# Substitutions in a nanobody designed against a Flavobacterium host attachment protein

The site on this Flavobacterium host attachment protein poses a mixed chemical problem. Across helices, a loop and a strand, it presents positive charges, aromatic rings, aliphatic side chains and polar groups. A binder has to cover the nonpolar surface while compensating for the water it strips from the polar atoms.

Target sequence, which may be one domain of the protein: MKNWKKQTGVWIDSSEAVIITLFDGGENVTEIKSGIYYDDEIDKGASSRYGQEAHHYKYGKQNNNQLDHFLDNVISQVKESDELFIFGPAETKTKLHQKIYDEHLIDYRKLKSVQATNKMTPSEILANVKEFYKN

Starting nanobody (VHH) sequence: QVQLQESGGGLVQPGGSLRLSCTASESLSSLNYVGWYRQISGKERELVARIFIELGHPDYSDSVKGRFTITRDNTKNTVYLQMNSLKRGDTAVYYCNALPQNAPPGSQIWGQGTQVTVSS

Predicted structure:
């Protein structure tokens, strides 16, 4: 009988996580937005001069709480995975790694690798996860 | 290609201690983790301990927690496994193991193994 191992990869940056779980014959893709906006993104996205000050004030306190909730949400999505691979741009993947370790939120032995990568498209993320778990 | 050089195995009495060393041919910063597996006769190779190089986070199997300690010395490109309170069940061939940064699991690097024998 084949062993149906759930192999999960998480690409993560400050704006989103893309979670891919491989199983025999398929994959599941989940995207989670952090809800965190940077000043540059708000200026370009809002296009409103009156709205910019309120958005700027919001970032200070809400970003810390939002990051923590974002990381908790990502962790909740991978708790049932058998193997875990984390990758992405510098700080957010490292913060996820640290949180998993410090708070004992999943069996740390499931964590197979934590790698720094550049920003990726969803199709590149899927390919990277498949390549990571390829024998 | 990174190469791993092991030392420190041997014969020890129950309750005794050994320290295994694993020196990498390149900076440890080129590696995701370094660790130790062991193969007890008649069983599959199993993880004993590993350390993720970036944050220095150790990971231990349940059977060795509290008795074994993995540490690193980045200046010597060396990872150590301090093995205390050794039991007869710890008798095995111990293999140093590493994963290069940004490599898939199939690219793991293995040492040649060193015998640890716990016997009175």
């Amino acid at each position: 009988m084949k062993n149906w191992k759930k192999q999960t990869g998480v690409w993560i940056d400050s704006s989103e996580a893309v979670i891919i779980t491989l199983f025999d014959g398929g994959e599941n893709v989940t995207e989670i937005k952090s809800g965190i906006y940077y000043d540059d993104e708000i200026d370009k996205g809002a296009s409103s001069r009156y709205g910019q000050e309120a958005h700027h004030y919001k970032y200070g306190k809400q970003n810390n709480n939002q990051l923590d909730h974002f990381l908790d949400n990502v962790i909740s999505q991978v708790k049932e995975s058998d193997e875990l691979f984390i990758f992405g741009p510098a700080e957010t993947k490292t913060k996820l790694h640290q949180k998993i370790y410090d708070e004992h939120l999943i069996d740390y032995r499931k964590l197979k690798s934590v790698q720094a990568t550049n920003k990726m498209t969803p199709s590149e993320i899927l390919a990277n996860v498949k390549e990571f778990y390829k024998n | 290609q990174v190469q791993l050089q092991e030392s420190g195995g041997g014969l020890v009495q129950p309750g005794g201690s050994l320290r295994l060393s694993c020196t990498a041919s390149e900076s440890l910063s080129s590696l995701n983790y370094v660790g130790w597996y062991r193969q007890i006769s008649g069983k599959e190779r199993e993880l004993v301990a590993r350390i993720f190089i970036e944050l220095g986070h150790p990971d231990y199997s349940d059977s060795v927690k509290g008795r074994f300690t993995i540490t690193r010395d980045n200046t010597k490109n060396t990872v150590y496994l301090q093995m205390n309170s050794l039991k007869r069940g710890d008798t095995a061939v111990y293999y140093c193991n590493a994963l290069p940064q940004n490599a898939p699991p199939g690219s793991q690097i293995w040492g040649q193994g060193t015998q640890v024998t716990v016997s009175s």

Residues are numbered sequentially along each chain, not by an antibody scheme. All structures and binding changes described here are computational predictions, not experimental observations.

In the starting design, the binder's CDR2 loop lies against target residues from Lys93 to Leu111. CDR1 meets target Ser113 and Val114, and CDR3 reaches target Gln115 and Phe132. Each design is made from, and compared with, the best one so far, called the baseline.

Design 1. Leu55Asn, in CDR2, is predicted to weaken binding. The binder's leucine rests against Thr94, His97 and Gln98 on a target helix. The variant cannot be placed reliably on the target, so its contacts are unknown, though the flat amide may have the wrong geometry for this spot. Leucine stays.

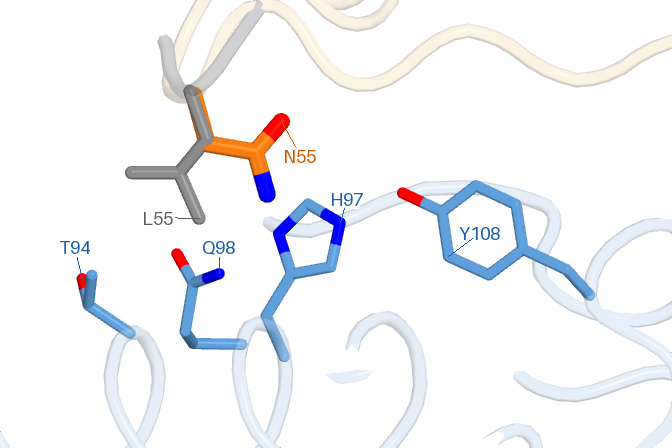
Leu55Asn, overlaid on the earlier pose near target Thr94, His97, Gln98 and Tyr108, with the old side chain gray, the new one orange and target residues blue. These views use one predicted model apiece and draw its polar contacts as dashes; the text follows the consensus of the predictions, so the two can differ.

Design 2. Pro58Ile, in CDR2, ranks lower than the baseline and is dropped. The proline lies against target Tyr101, whereas the isoleucine variant has no dependable binding geometry. Proline restricts the backbone, so its removal may loosen the loop as well as alter that contact.

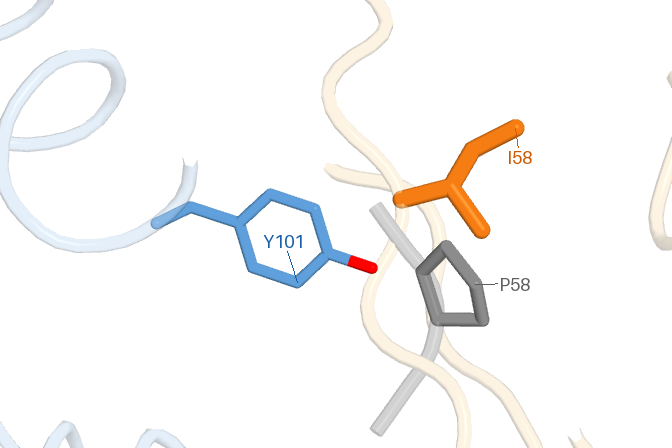
Pro58Ile beside target Tyr101.

Design 3. Asp59Asn, in CDR2, is predicted to be harmful. The aspartate sits against target Tyr108 and Arg109, and the placement of the variant is uncertain. Since asparagine keeps roughly the same shape without the negative charge, lost attraction to this basic target loop is a plausible cause. Aspartate is retained.

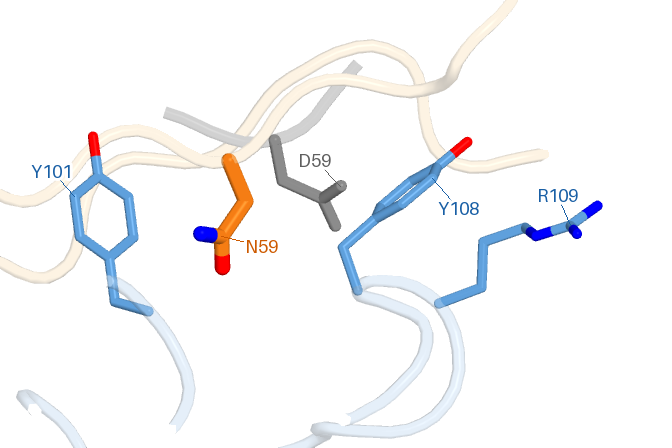
Asp59Asn with target Tyr101, Tyr108 and Arg109.

Design 4. With Glu54Arg, in CDR2, predicted binding is far weaker. The glutamate forms a salt bridge with target Lys93. No trustworthy complex emerges for the variant, but reversing the charge probably turns that attraction into repulsion. The starting design remains the baseline.

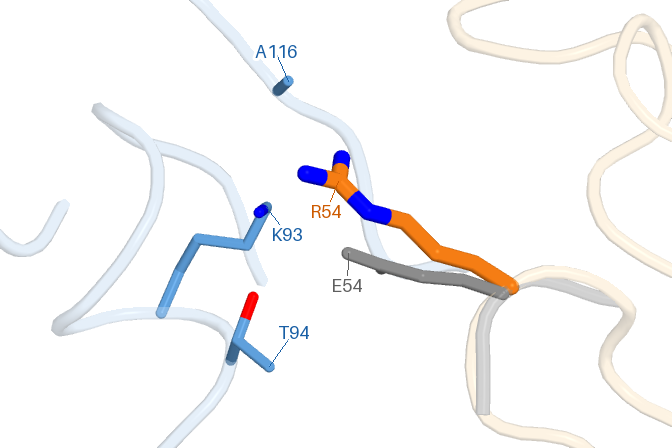
Glu54Arg, overlaid on the earlier pose near target Lys93, Thr94 and Ala116.

Design 5. Tyr33Phe, in CDR1, is predicted to be harmless, with no clear gain. Both rings only graze target Lys112, which suggests that the tyrosine hydroxyl contributes little to the interface. The substitution is not carried forward.

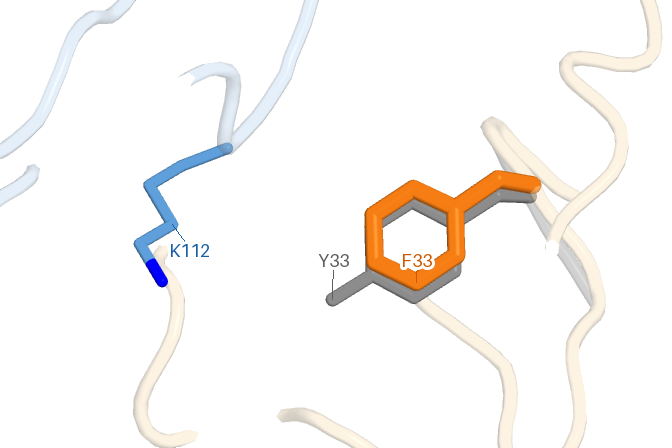
Tyr33Phe beside target Lys112.

Design 6. His57Leu, in CDR2, is predicted to strengthen binding and gives a new baseline. The histidine hydrogen-bonds to target Gln98 and contacts Gln98, Tyr101 and Tyr108. Leucine gives up that bond and the Tyr108 contact, settling against target His97, Gln98 and Tyr101. Elsewhere, the backbone of binder Pro58 gains a hydrogen bond to target Tyr101, while binder Asn32 loses its packing against target Ser113. A better fit along the helix appears to outweigh the lost polar contact.

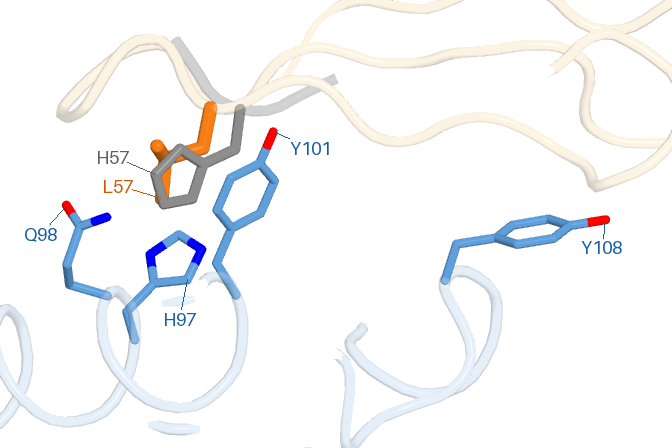
His57Leu among target His97, Gln98, Tyr101 and Tyr108.

Design 7. Tyr33Asn, in CDR1, ranks far higher and joins the baseline. Where the tyrosine only brushes target Lys112, asparagine makes a hydrogen bond to that residue's backbone. Binder Asn32 also regains its packing against target Ser113, although the bond from binder Pro58 to target Tyr101 disappears. The short amide probably succeeds by pairing with a main-chain group that neither aromatic side chain engages.

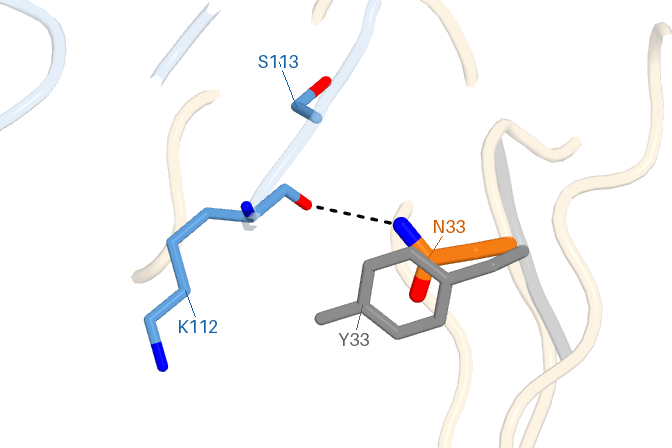
Tyr33Asn with target Lys112 and Ser113.

Design 8. Leu55Thr, in CDR2, is predicted to be helpful and is carried forward. In the baseline, leucine touches target Thr94 and His97. Threonine keeps both contacts, adds target Val114 and hydrogen-bonds to His97. Binder Phe52 and Glu54 also gain contact with target Val114, and Glu54 now lies against target Lys93. In CDR3, Ala103 loses its backbone hydrogen bond to target Gln115, and Pro104 its packing with target Phe132. A small hydroxyl-bearing residue seems to suit the target histidine while letting CDR2 sit closer.

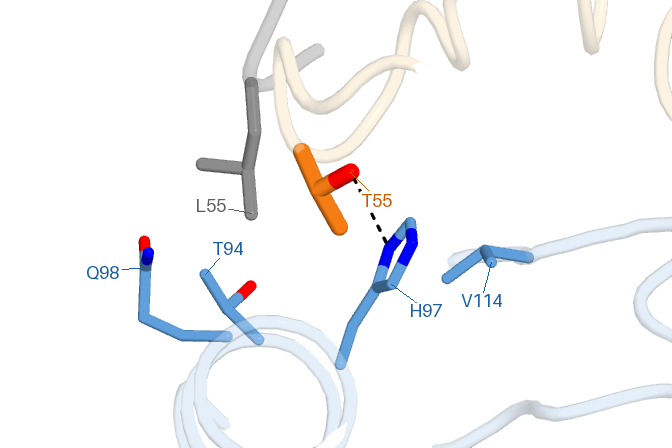
Leu55Thr among target Thr94, His97, Gln98 and Val114.

Design 9. Thr55Ser leaves predicted binding about the same. Serine lacks threonine's methyl group and loses the contacts with target Thr94 and Val114, yet it still touches and hydrogen-bonds to target His97. This points to the hydroxyl as the more important part of the side chain. The baseline keeps threonine.

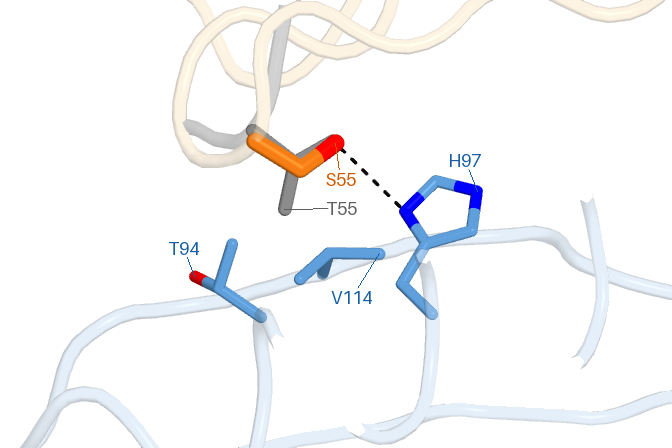
Thr55Ser with target Thr94, His97 and Val114.

Design 10. Asn33Phe is far inferior by the score and is discarded. The hydrogen bond to the backbone of target Lys112 gives way to a glancing contact, and binder Asp62, in the framework, no longer meets target Tyr108. Phenylalanine has no polar side-chain group, so the result supports the inference that this CDR1 position benefits from hydrogen bonding more than from bulk.

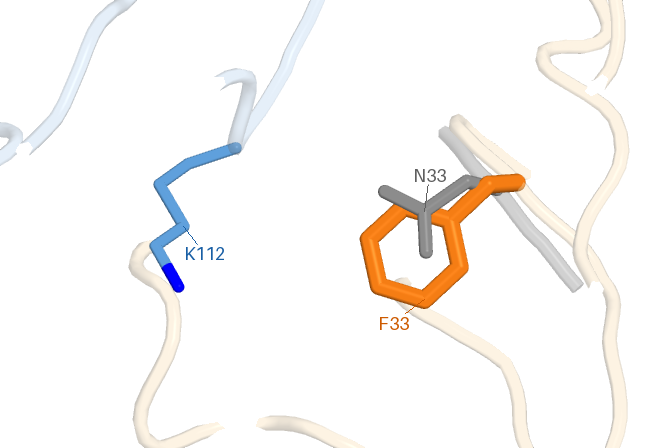
Asn33Phe beside target Lys112.

Design 11. Gln101Asn, in the binder's CDR3, ranks level with the baseline. Both amides make only marginal contact with target Gln115, so shortening the side chain by one carbon apparently has little to disturb. Glutamine stays.

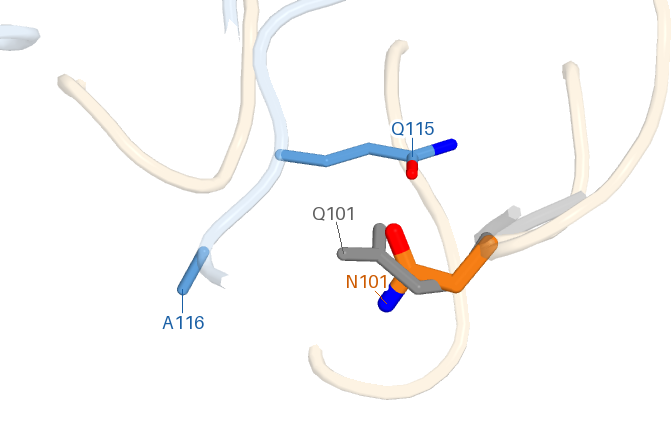
Gln101Asn near target Gln115 and Ala116.

Design 12. Leu57Tyr, in CDR2, is predicted to be harmless but no better, and leucine is retained. Tyrosine covers the same target residues, His97, Gln98 and Tyr101, and adds a hydrogen bond to Gln98. The original histidine also makes a bond to Gln98, so that interaction seems to bring little net benefit. What leucine and tyrosine share, and histidine lacks, is packing against target His97.

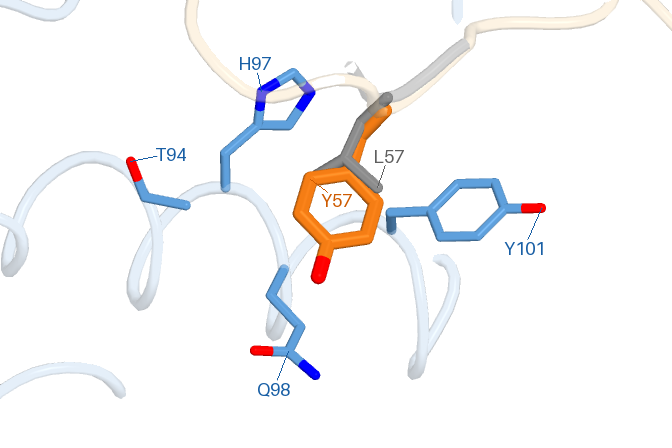
Leu57Tyr among target Thr94, His97, Gln98 and Tyr101.

Design 13. Leu99Arg, in CDR3, is predicted to weaken binding and is not kept. Leucine lightly touches target Lys112 and Ser113, and arginine is just as loosely engaged with Lys112 and Phe132. Binder Asp62 also loses contact with target Tyr108. These small changes do not clearly explain the result, although a new positive charge near the target lysine may be unfavorable.

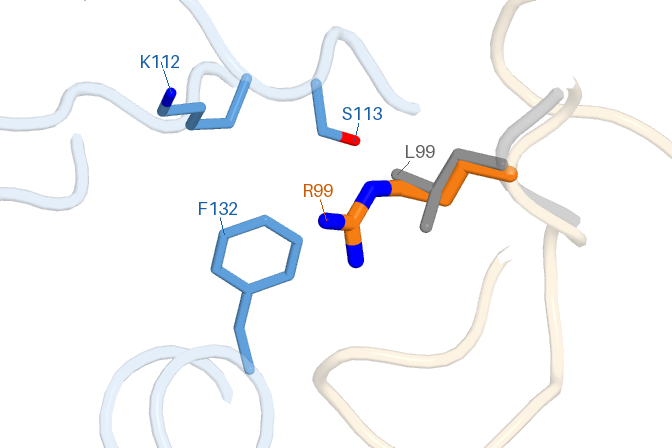
Leu99Arg near target Lys112, Ser113 and Phe132.

Design 14. Phe52Leu, in CDR2, ranks far lower. The phenylalanine ring spans target His97, Leu111, Ser113 and Val114, linking the helix, loop and strand. Leucine no longer reaches Leu111, though it keeps the others, and binder Ser61 and Asp62 both lose contact with target Tyr108. The smaller, branched side chain probably underfills a space suited to a flat ring. Phenylalanine stays.

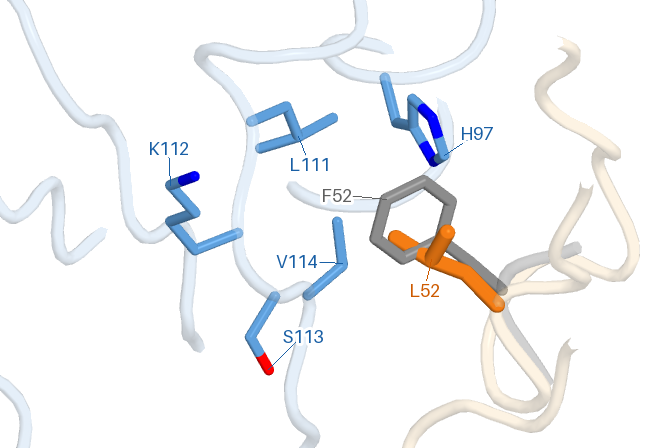
Phe52Leu among target His97, Leu111, Lys112, Ser113 and Val114.

Design 15. Thr55Val is predicted to be very harmful and is rejected. Valine has nearly the shape of threonine, with a methyl in place of the hydroxyl. It loses the hydrogen bond to target His97 and the contact with Val114, and only skims Thr94 and His97. Neighboring binder Glu54 loses its salt bridge to target Lys93 and its packing against Lys93 and Val114, while binder Pro104 regains target Phe132. Together with the serine result, this suggests that the hydroxyl holds this stretch of CDR2 in position.

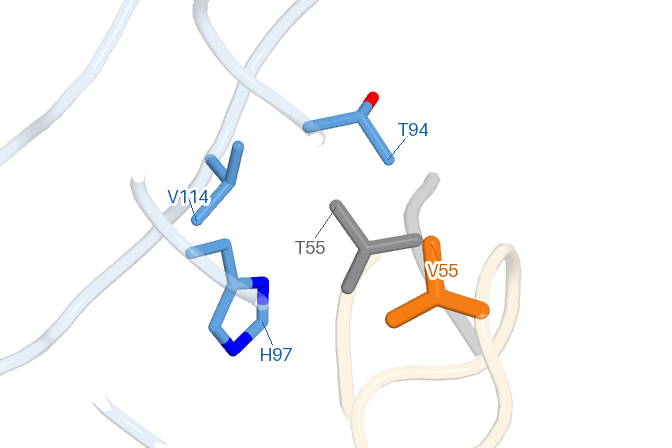
Thr55Val with target Thr94, His97 and Val114.

Design 16. With Pro104Leu, in CDR3, predicted binding is essentially unchanged. Proline scarcely reaches target Phe132, whereas leucine lies against both Glu131 and Phe132. The contacts do not explain why the added packing brings no gain, and the baseline keeps proline.

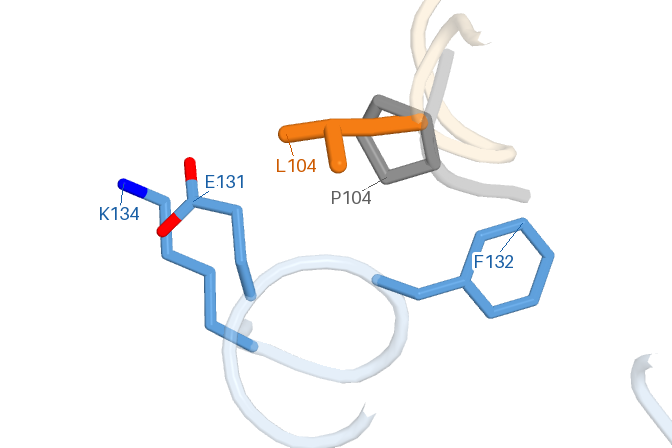
Pro104Leu near target Glu131, Phe132 and Lys134.

Design 17. Phe52Met is inferior by the score and is not adopted. Methionine preserves the contacts with target His97, Leu111 and Ser113 but misses Val114. Binder Ser61 and Asp62 again part from target Tyr108, while the backbone of binder Pro58 gains a hydrogen bond to target Tyr101. Like leucine, methionine covers only part of what the ring covers, so hydrophobicity alone appears insufficient here.

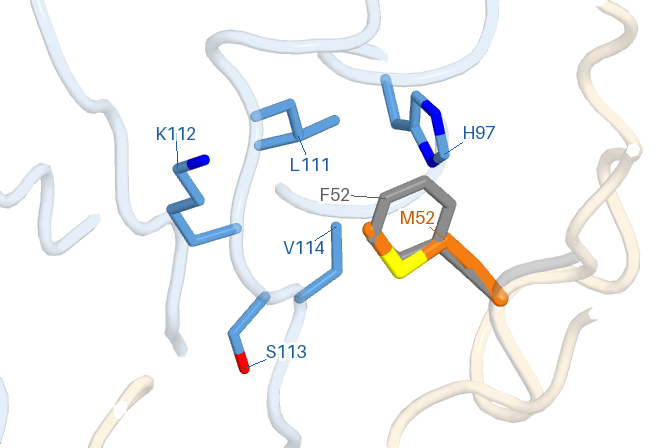
Phe52Met among target His97, Leu111, Lys112, Ser113 and Val114.

Design 18. Asn102Arg, in CDR3, ranks about the same as the baseline, which stands. Arginine maintains the asparagine's contact with target Gln115 and adds a hydrogen bond to the backbone of target Ala116. The cost of ordering and partly desolvating a long, charged side chain may cancel the value of that bond.

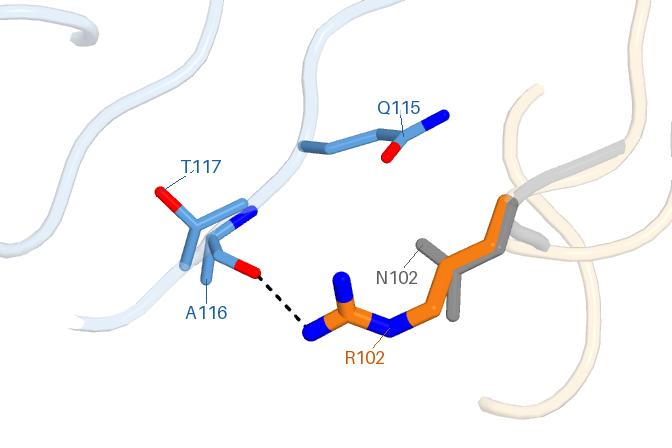
Asn102Arg near target Gln115, Ala116 and Thr117.

The best design overall is design 8, which carries Tyr33Asn + Leu55Thr + His57Leu. It ranks far higher than the starting nanobody, and its interface is predicted with confidence.

Final sequence: QVQLQESGGGLVQPGGSLRLSCTASESLSSLNNVGWYRQISGKERELVARIFIETGLPDYSDSVKGRFTITRDNTKNTVYLQMNSLKRGDTAVYYCNALPQNAPPGSQIWGQGTQVTVSS

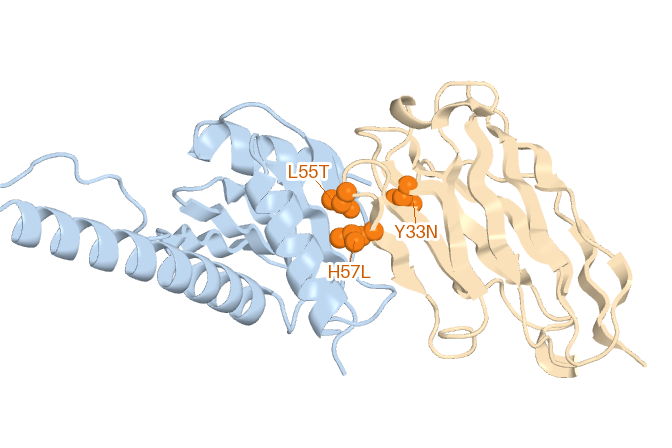
The whole final complex, with the target pale blue, the binder pale orange and the side chains that differ from the start shown as orange spheres.

Against this target, the predictions favor an interface carried by CDR2 and supported by CDR1. In CDR2 they favor phenylalanine at position 52, spanning target His97, Leu111, Ser113 and Val114, and glutamate at 54, paired with target Lys93. Position 55 does best with threonine or serine, whose hydroxyl bonds to target His97, and position 57 with leucine or tyrosine, lying along target His97, Gln98 and Tyr101. In CDR1, asparagine is preferred at 33, where it bonds to the backbone of target Lys112. Binder Asn32 and Arg50 also bond to the target backbone, and framework Leu47, Ser61 and Asp62 lie against target Tyr108, but no substitution tests these positions.

The predictions most strongly disfavor arginine at binder position 54, valine at 55, leucine at 52 and an aromatic ring at 33. They also argue against methionine at 52, asparagine at 55, isoleucine in place of Pro58, asparagine in place of Asp59 and arginine at 99. The substitutions tried at CDR3 positions 101, 102 and 104 make little difference, even when they add contacts. What the modelled site favors is close packing around target His97, together with short polar side chains placed to reach that histidine and the backbone of target Lys112.